Mutating a minibinder against a bAvd family protein

The target is a diversity-generating retroelement protein of the bAvd family, from Bacteroidota: MRDFRKYDVYHDAIEFAISIYKTTGSFPDAEKFNLVSQLQRAAVSISANVAEGAGRSTSKDFARFISQSLGSANECETLLVIASRLNLVADLELNHLIEDLQSIQKRLAGLRKTLLSSNTSNKYH

The starting design is a 72-residue minibinder: SEEAYKKLKEKLAKYVDPKDFDKWLEKYKASGKTSGGDFANMANLFMAPRLSEKDLLKAMLIVLDFIAEQSQ

The site is largely helical. One stretch of the target presents Tyr10, Ile14, Ile18 and Tyr21, with Glu15 and Lys22 alongside. Another runs from Gln40 and Arg41 past Val44, Ala48 and Ala51 to Glu52 and Gly55. The binder meets this surface with its third and fourth helices.

All structures and outcomes here are computed, and none has been checked by experiment. Mutations are always in the binder, and each mutant is compared with the template, the best design so far.

1. S35T/N44F alters a loop serine with no lasting target contact and a helix 3 asparagine that hydrogen-bonds to target Ser37. The pair is computed to be strongly favorable and becomes the template. Thr35 still makes no steady contact, but Phe44 lies against target Ala17, Ile18, Tyr21 and Val44. The binder shifts, bringing its Asp38 and Asn41 to target Arg41 and its Ala48 to target Tyr21, while giving up some earlier packing. Burying an aromatic ring in this hydrophobic patch probably explains the gain, although neither mutation is tested alone.

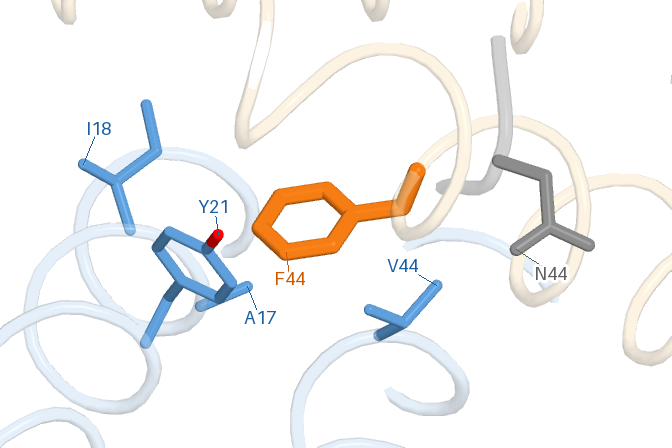
N44F beside target Ala17, Ile18, Tyr21 and Val44, with the old binder laid onto the new pose, the old side chain gray, the new one orange and target residues blue. In every panel, a dashed line is a polar contact in that particular model; a bond that most other predictions lack is treated as absent in the text.

2. G36R/F44L/L64I replaces a glycine that grazes target Ala48 and Glu52, the new phenylalanine, and a leucine resting on target Tyr10, Ile14, Ser47 and Ala51. The calculation strongly disfavors it and finds no reliable binding pose. Leucine may fill the patch less well than phenylalanine, arginine may lack room, and beta-branched isoleucine may fit poorly.

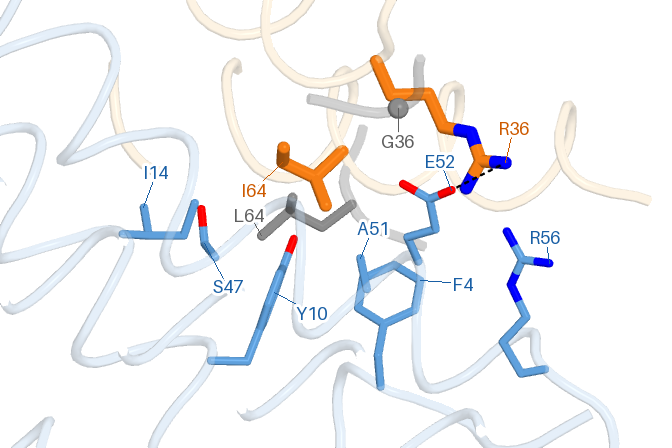
L64I and G36R, with target residues including Tyr10, Ile14, Ala51 and Glu52.

3. L56W/I67Y puts aromatic rings on helix 4, where Leu56 contacts target Ile18 and Ile67 contacts target Ala51 and Glu52. This is computed to be highly unfavorable. The binder cannot be placed with confidence, so crowding by the larger side chains is only a plausible explanation.

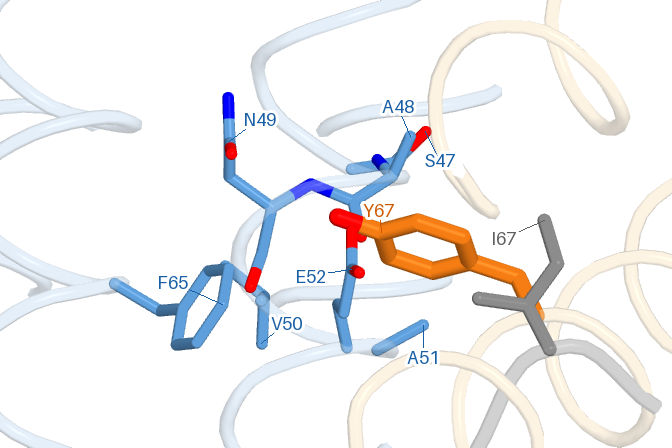
I67Y laid onto the template's pose, near target Ala48, Ala51 and Glu52.

4. D38R/P49E changes the aspartate that forms a salt bridge with target Arg41 and a proline that brushes target Tyr21. The mutant is disfavored by the calculation. Binder Arg38 has no stable partner and Glu49 remains peripheral, although binder Asn41 gains a hydrogen bond to target Ser45. The likeliest cost is replacing an attractive charge pair with two positive charges.

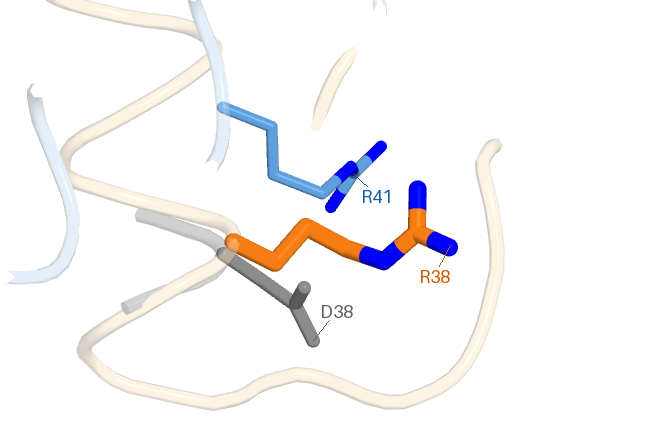
D38R with target Arg41.

5. In L45V/I67E/Q72E, the original leucine skims target Gln40, the isoleucine lies on target Ala51 and Glu52, and the terminal glutamine meets target Gly55. The computed result is very unfavorable, with no dependable pose. Glutamate at binder position 67 would trade nonpolar packing for a negative charge beside target Glu52, which may contribute.

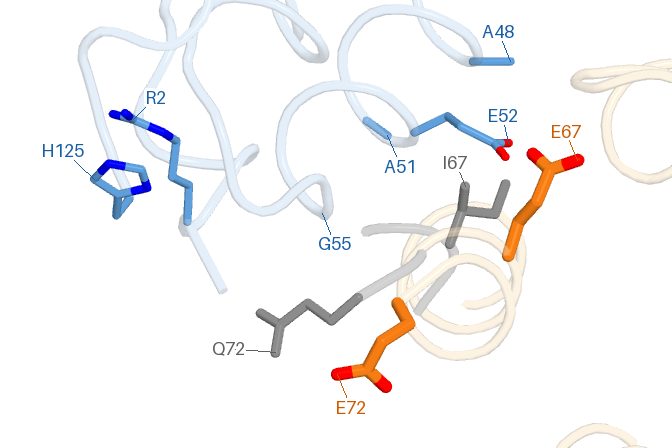
I67E and Q72E, with target residues including Ala51, Glu52 and Gly55.

6. I67Y/S71N changes the same isoleucine and a serine that hydrogen-bonds to target Arg56 and the backbone of target Glu52. It is heavily disfavored by the calculation, and no trustworthy complex emerges. Tyrosine is a suspect shared with mutant 3, but asparagine may also be too long to reproduce serine's hydrogen bonds.

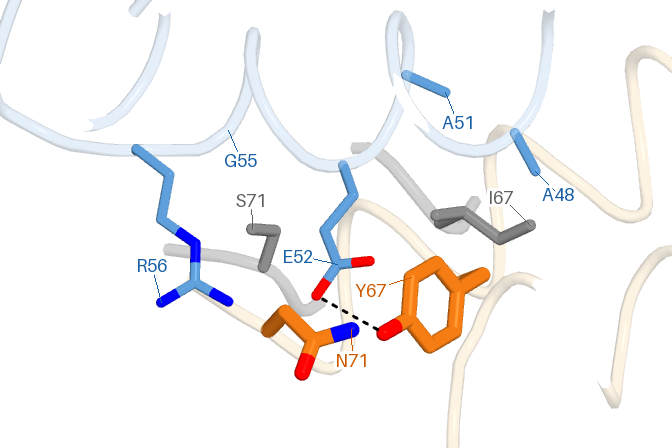
S71N and I67Y near target Ala51, Glu52, Gly55 and Arg56.

7. A48Q/L56I/Q72T alters residues that rest on target Tyr21, Ile18 and Gly55, respectively. The combination is computed to be unfavorable by a wide margin. Its pose is uncertain, so contacts cannot explain the loss. One possibility is that glutamine does not fit where the binder's small alanine meets the tyrosine ring.

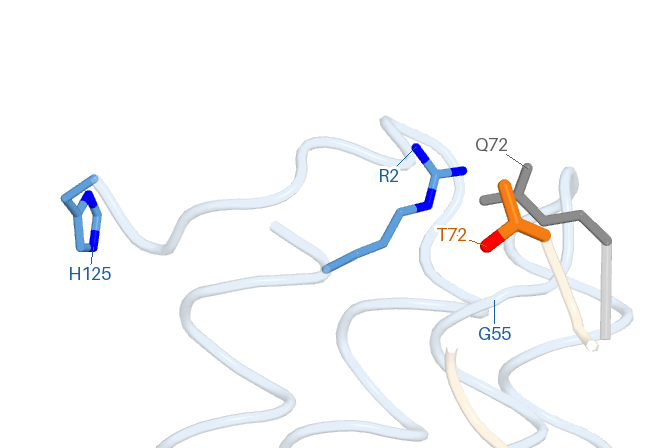
Q72T with target Arg2, Gly55 and His125.

8. L45R/Q72D puts charges in place of the leucine near target Gln40 and the glutamine on target Gly55. The calculation is essentially indifferent, and the template stays. Binder Arg45 only grazes target Ser37 and Gln40, Asp72 does likewise with target Gly55 and Arg56, and binder Asn41 gains a hydrogen bond to target Ser45. Both charges probably remain exposed to water at the rim, where they cost and contribute little.

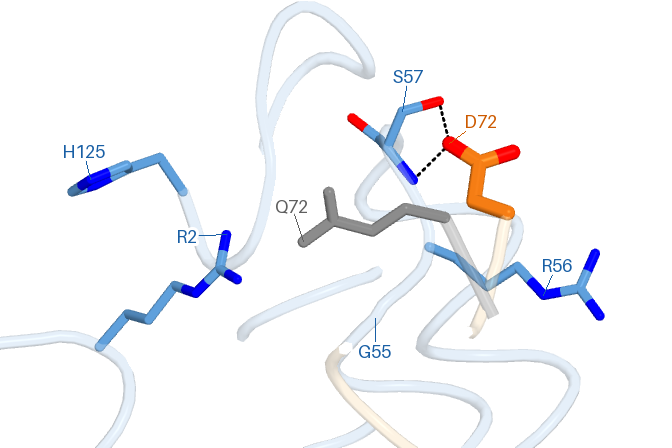
Q72D, with target residues including Gly55, Arg56 and Ser57.

9. D38Y/L56R/Q72H replaces the salt-bridge partner of target Arg41, the leucine on target Ile18 and the glutamine on target Gly55. The calculation disfavors this set sharply and yields no convincing pose. Losing the charge pair and bringing arginine to a hydrophobic surface could both be costly.

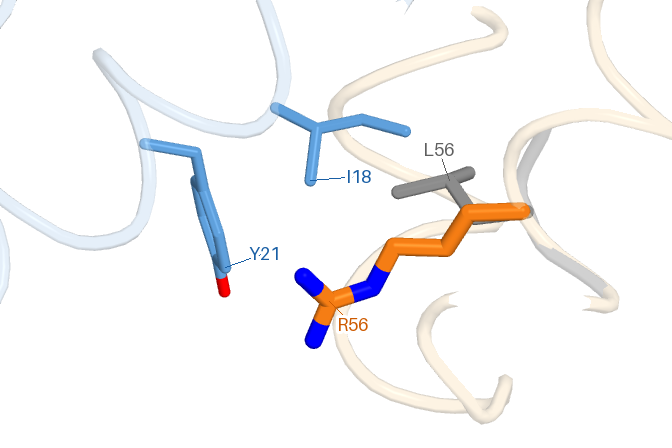
L56R laid onto the template's pose, beside target Ile18 and Tyr21.

10. N41L/L57V/L61I changes an asparagine lying against target Arg41, a leucine on target His11 and Ile14, and another on target Tyr10 and Ile14. The mutant is favored by the calculation, and all three mutations join the template. Binder Leu41 reaches target Val44 as well as Arg41, Val57 contacts target Ile14 and Glu15, and Ile61 meets target Tyr7. Binder Leu45 now settles on target Tyr21, and Asp65 hydrogen-bonds to target Tyr7. The gain may reflect a wider hydrophobic contact around Phe44, a better-seated helix 4, or both.

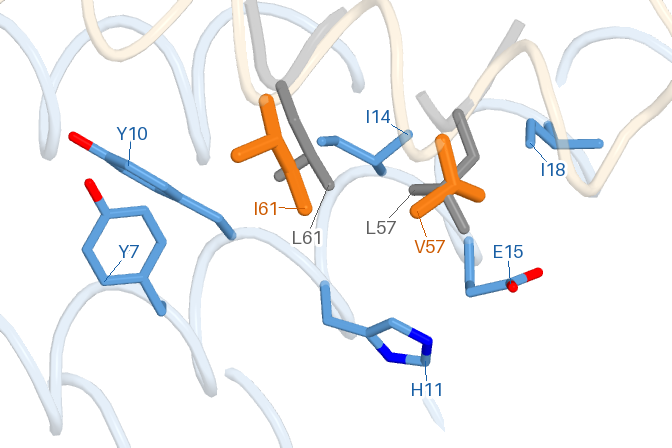
L57V and L61I, with target residues including Tyr7, Tyr10, Ile14 and Glu15.

11. T35N/V57Q/S71D alters a threonine just within reach of target Glu52, the valine on target Ile14 and Glu15, and the serine bonded to target Glu52 and Arg56. It is computed to be strongly unfavorable, leaving the binding mode unresolved. Aspartate cannot donate a hydrogen bond as serine's hydroxyl does, and its charge may be repelled by target Glu52.

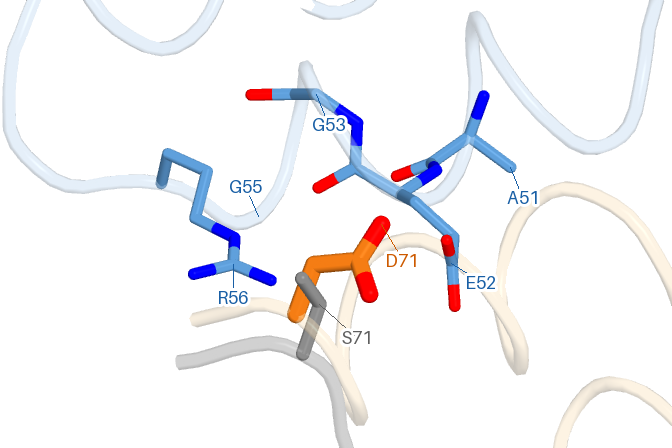
S71D laid onto the template's pose, near target Glu52, Gly55 and Arg56.

12. L56K/Q72R introduces positive charges at the leucine on target Ile18 and the terminal glutamine, now only lightly touching target Gly55. The pair is greatly disfavored by the calculation. Lys56 lies along target Ile18 and Tyr21, Arg72 contacts target Gly55, and binder Asp65 gains a salt bridge to target Arg5. However, binder Phe44 loses target Ala17 and Val44, and Glu53 loses target Ile18. The new contacts apparently do not compensate for a partly unseated phenylalanine.

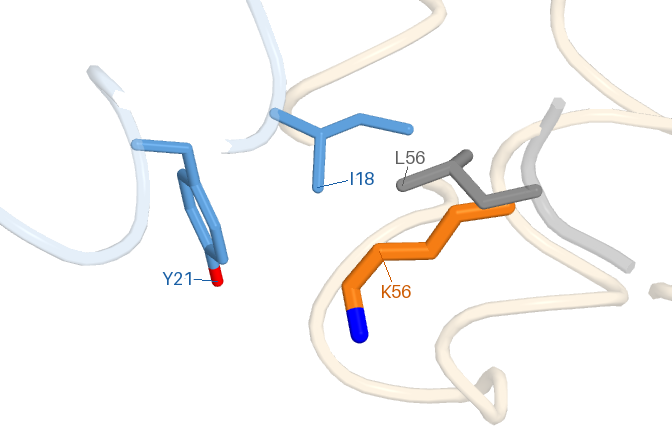
L56K beside target Ile18 and Tyr21.

13. F44K/L45H/E53Y replaces the phenylalanine in the hydrophobic patch, the leucine on target Tyr21, and a glutamate that touches target Ile18 and pairs with Lys22, close to target Glu15. The outcome is computed to be very unfavorable, and no credible pose remains. Burying lysine in the patch is probably expensive, and tyrosine would sacrifice the salt bridge even if it eased repulsion from Glu15.

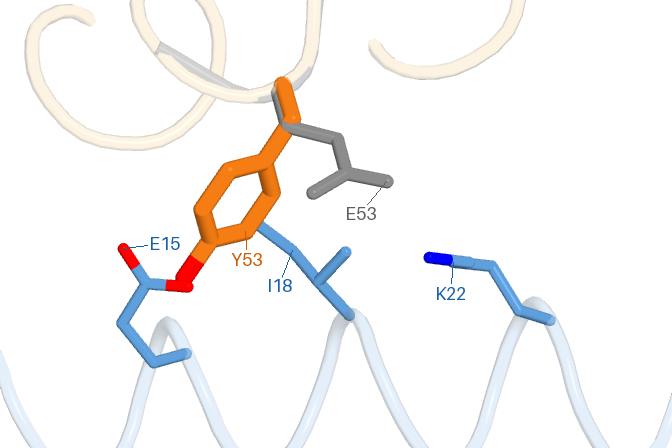
E53Y laid onto the template's pose, with target Glu15, Ile18 and Lys22.

14. G36S/L45V/L56F changes a glycine whose backbone hydrogen-bonds to target Glu52 and the leucines on target Tyr21 and Ile18. The calculation strongly disfavors the result. Ser36 still bonds to target Glu52 and Phe56 keeps target Ile18, but Val45 leaves target Tyr21. Binder Leu41, Phe44 and Met60 also lose target Val44, Ile18 and Ile14, respectively. Despite gains elsewhere, including an Asp65 salt bridge to target Arg5, the altered shapes seem to loosen the central packing.

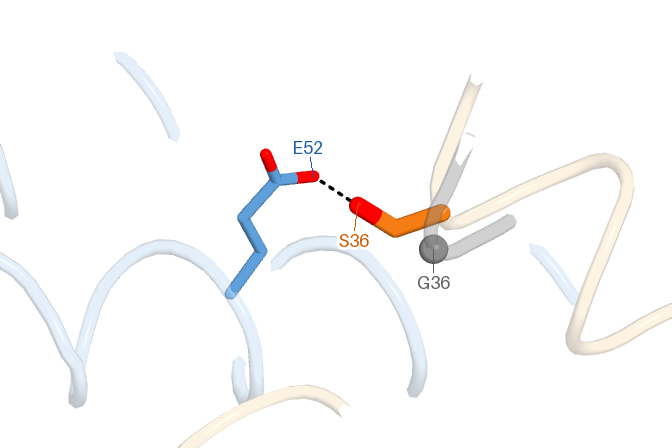
G36S with target Glu52.

15. L45E/L64M/S71A alters the leucine on target Tyr21, the leucine spanning target Tyr10, Ile14, Ser47 and Ala51, and the serine bonded to target Glu52 and Arg56. It is computed to be highly unfavorable. Glu45 makes no lasting contact, Met64 exchanges target Ile14 for Ala48, and Ala71 keeps its packing without the hydrogen bonds. Binder Ile61 and Asp65 leave target Tyr7 for His11 and Arg5. The missing hydroxyl and lost leucine contacts probably share the blame.

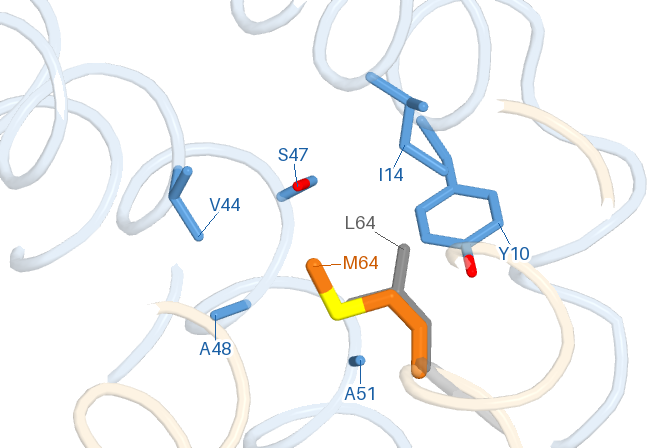
L64M among target Tyr10, Ile14, Val44, Ser47, Ala48 and Ala51.

16. L64V/D65R/A68F changes that same spanning leucine, the aspartate bonded to target Tyr7 and an alanine against target Ala51. The calculation disfavors it by a large margin and cannot settle on a pose. Valine may be too short, arginine may disrupt the Tyr7 contact, and phenylalanine may hold the helices apart.

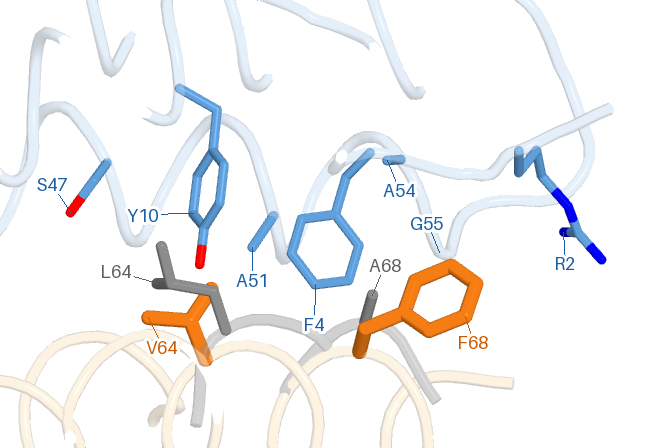
L64V and A68F, with target residues including Phe4, Tyr10, Ser47 and Ala51.

17. L41N/F44N/V57L restores starting residues in place of the leucine on target Arg41 and Val44, the phenylalanine in the patch and the valine on target Ile14 and Glu15. This reversal is computed to be strongly unfavorable, with no reliable pose. Binder Thr35 and Ile61 remain, which suggests that they cannot sustain the earlier gains by themselves.

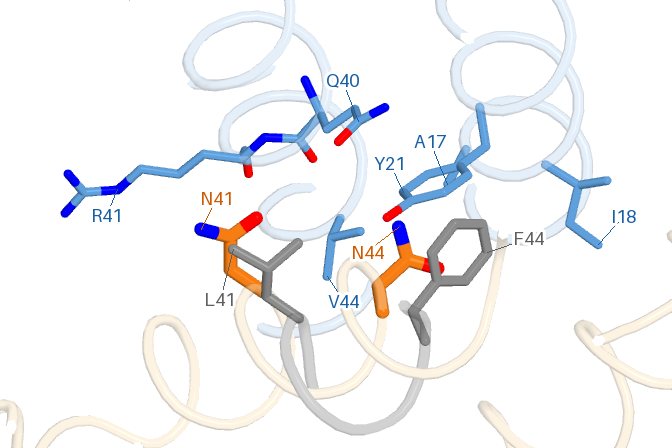
F44N and L41N, with target residues including Ile18, Tyr21, Arg41 and Val44.

The best design is mutant 10, which carries S35T/N41L/N44F/L57V/L61I. The calculation strongly favors it over the start and predicts its interface with confidence.

Its sequence is: SEEAYKKLKEKLAKYVDPKDFDKWLEKYKASGKTTGGDFALMAFLFMAPRLSEKDLVKAMIIVLDFIAEQSQ

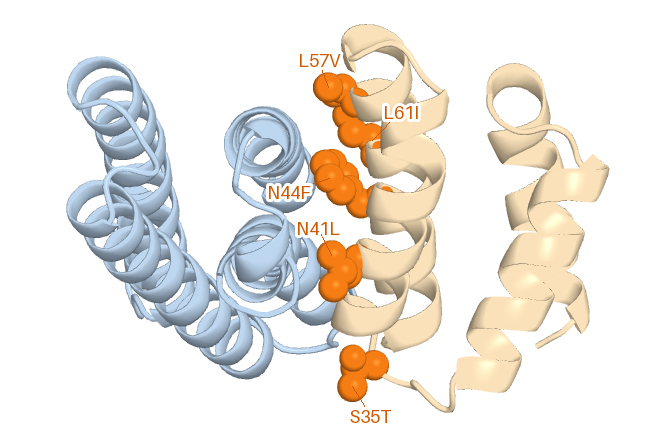
The whole final complex, with the target pale blue, the binder pale orange and side chains that differ from the start as orange spheres.

The predictions favor a binder with a closely fitted hydrophobic center. On helix 3, that means phenylalanine at 44 against target Ala17, Ile18, Tyr21 and Val44, supported by leucines at 41 and 45 and alanine at 48. On helix 4, medium-sized nonpolar side chains at 56, 57, 60, 61 and 64 follow the target from Ile18 to Tyr7, while Ile67 and a small Ala68 cover target Ala51.

Around that center, the predictions favor matched polar partners: binder Glu53 for target Lys22, Asp65 for target Tyr7, the Gly36 backbone for target Glu52, and Ser71 for target Arg56 and the Glu52 backbone. Keeping Asp38 also appears preferable, although its salt bridge is not among the final contacts.

Because the mutations come in groups, the warnings for individual positions are inferences. The predictions argue against smaller or polar residues at binder position 44, charge, bulk or beta-branching at 56, tyrosine or glutamate at 67, and replacing Leu64 or Ser71. New charges appear tolerated only at the rim, as in L45R/Q72D, and even there they bring no predicted gain in binding.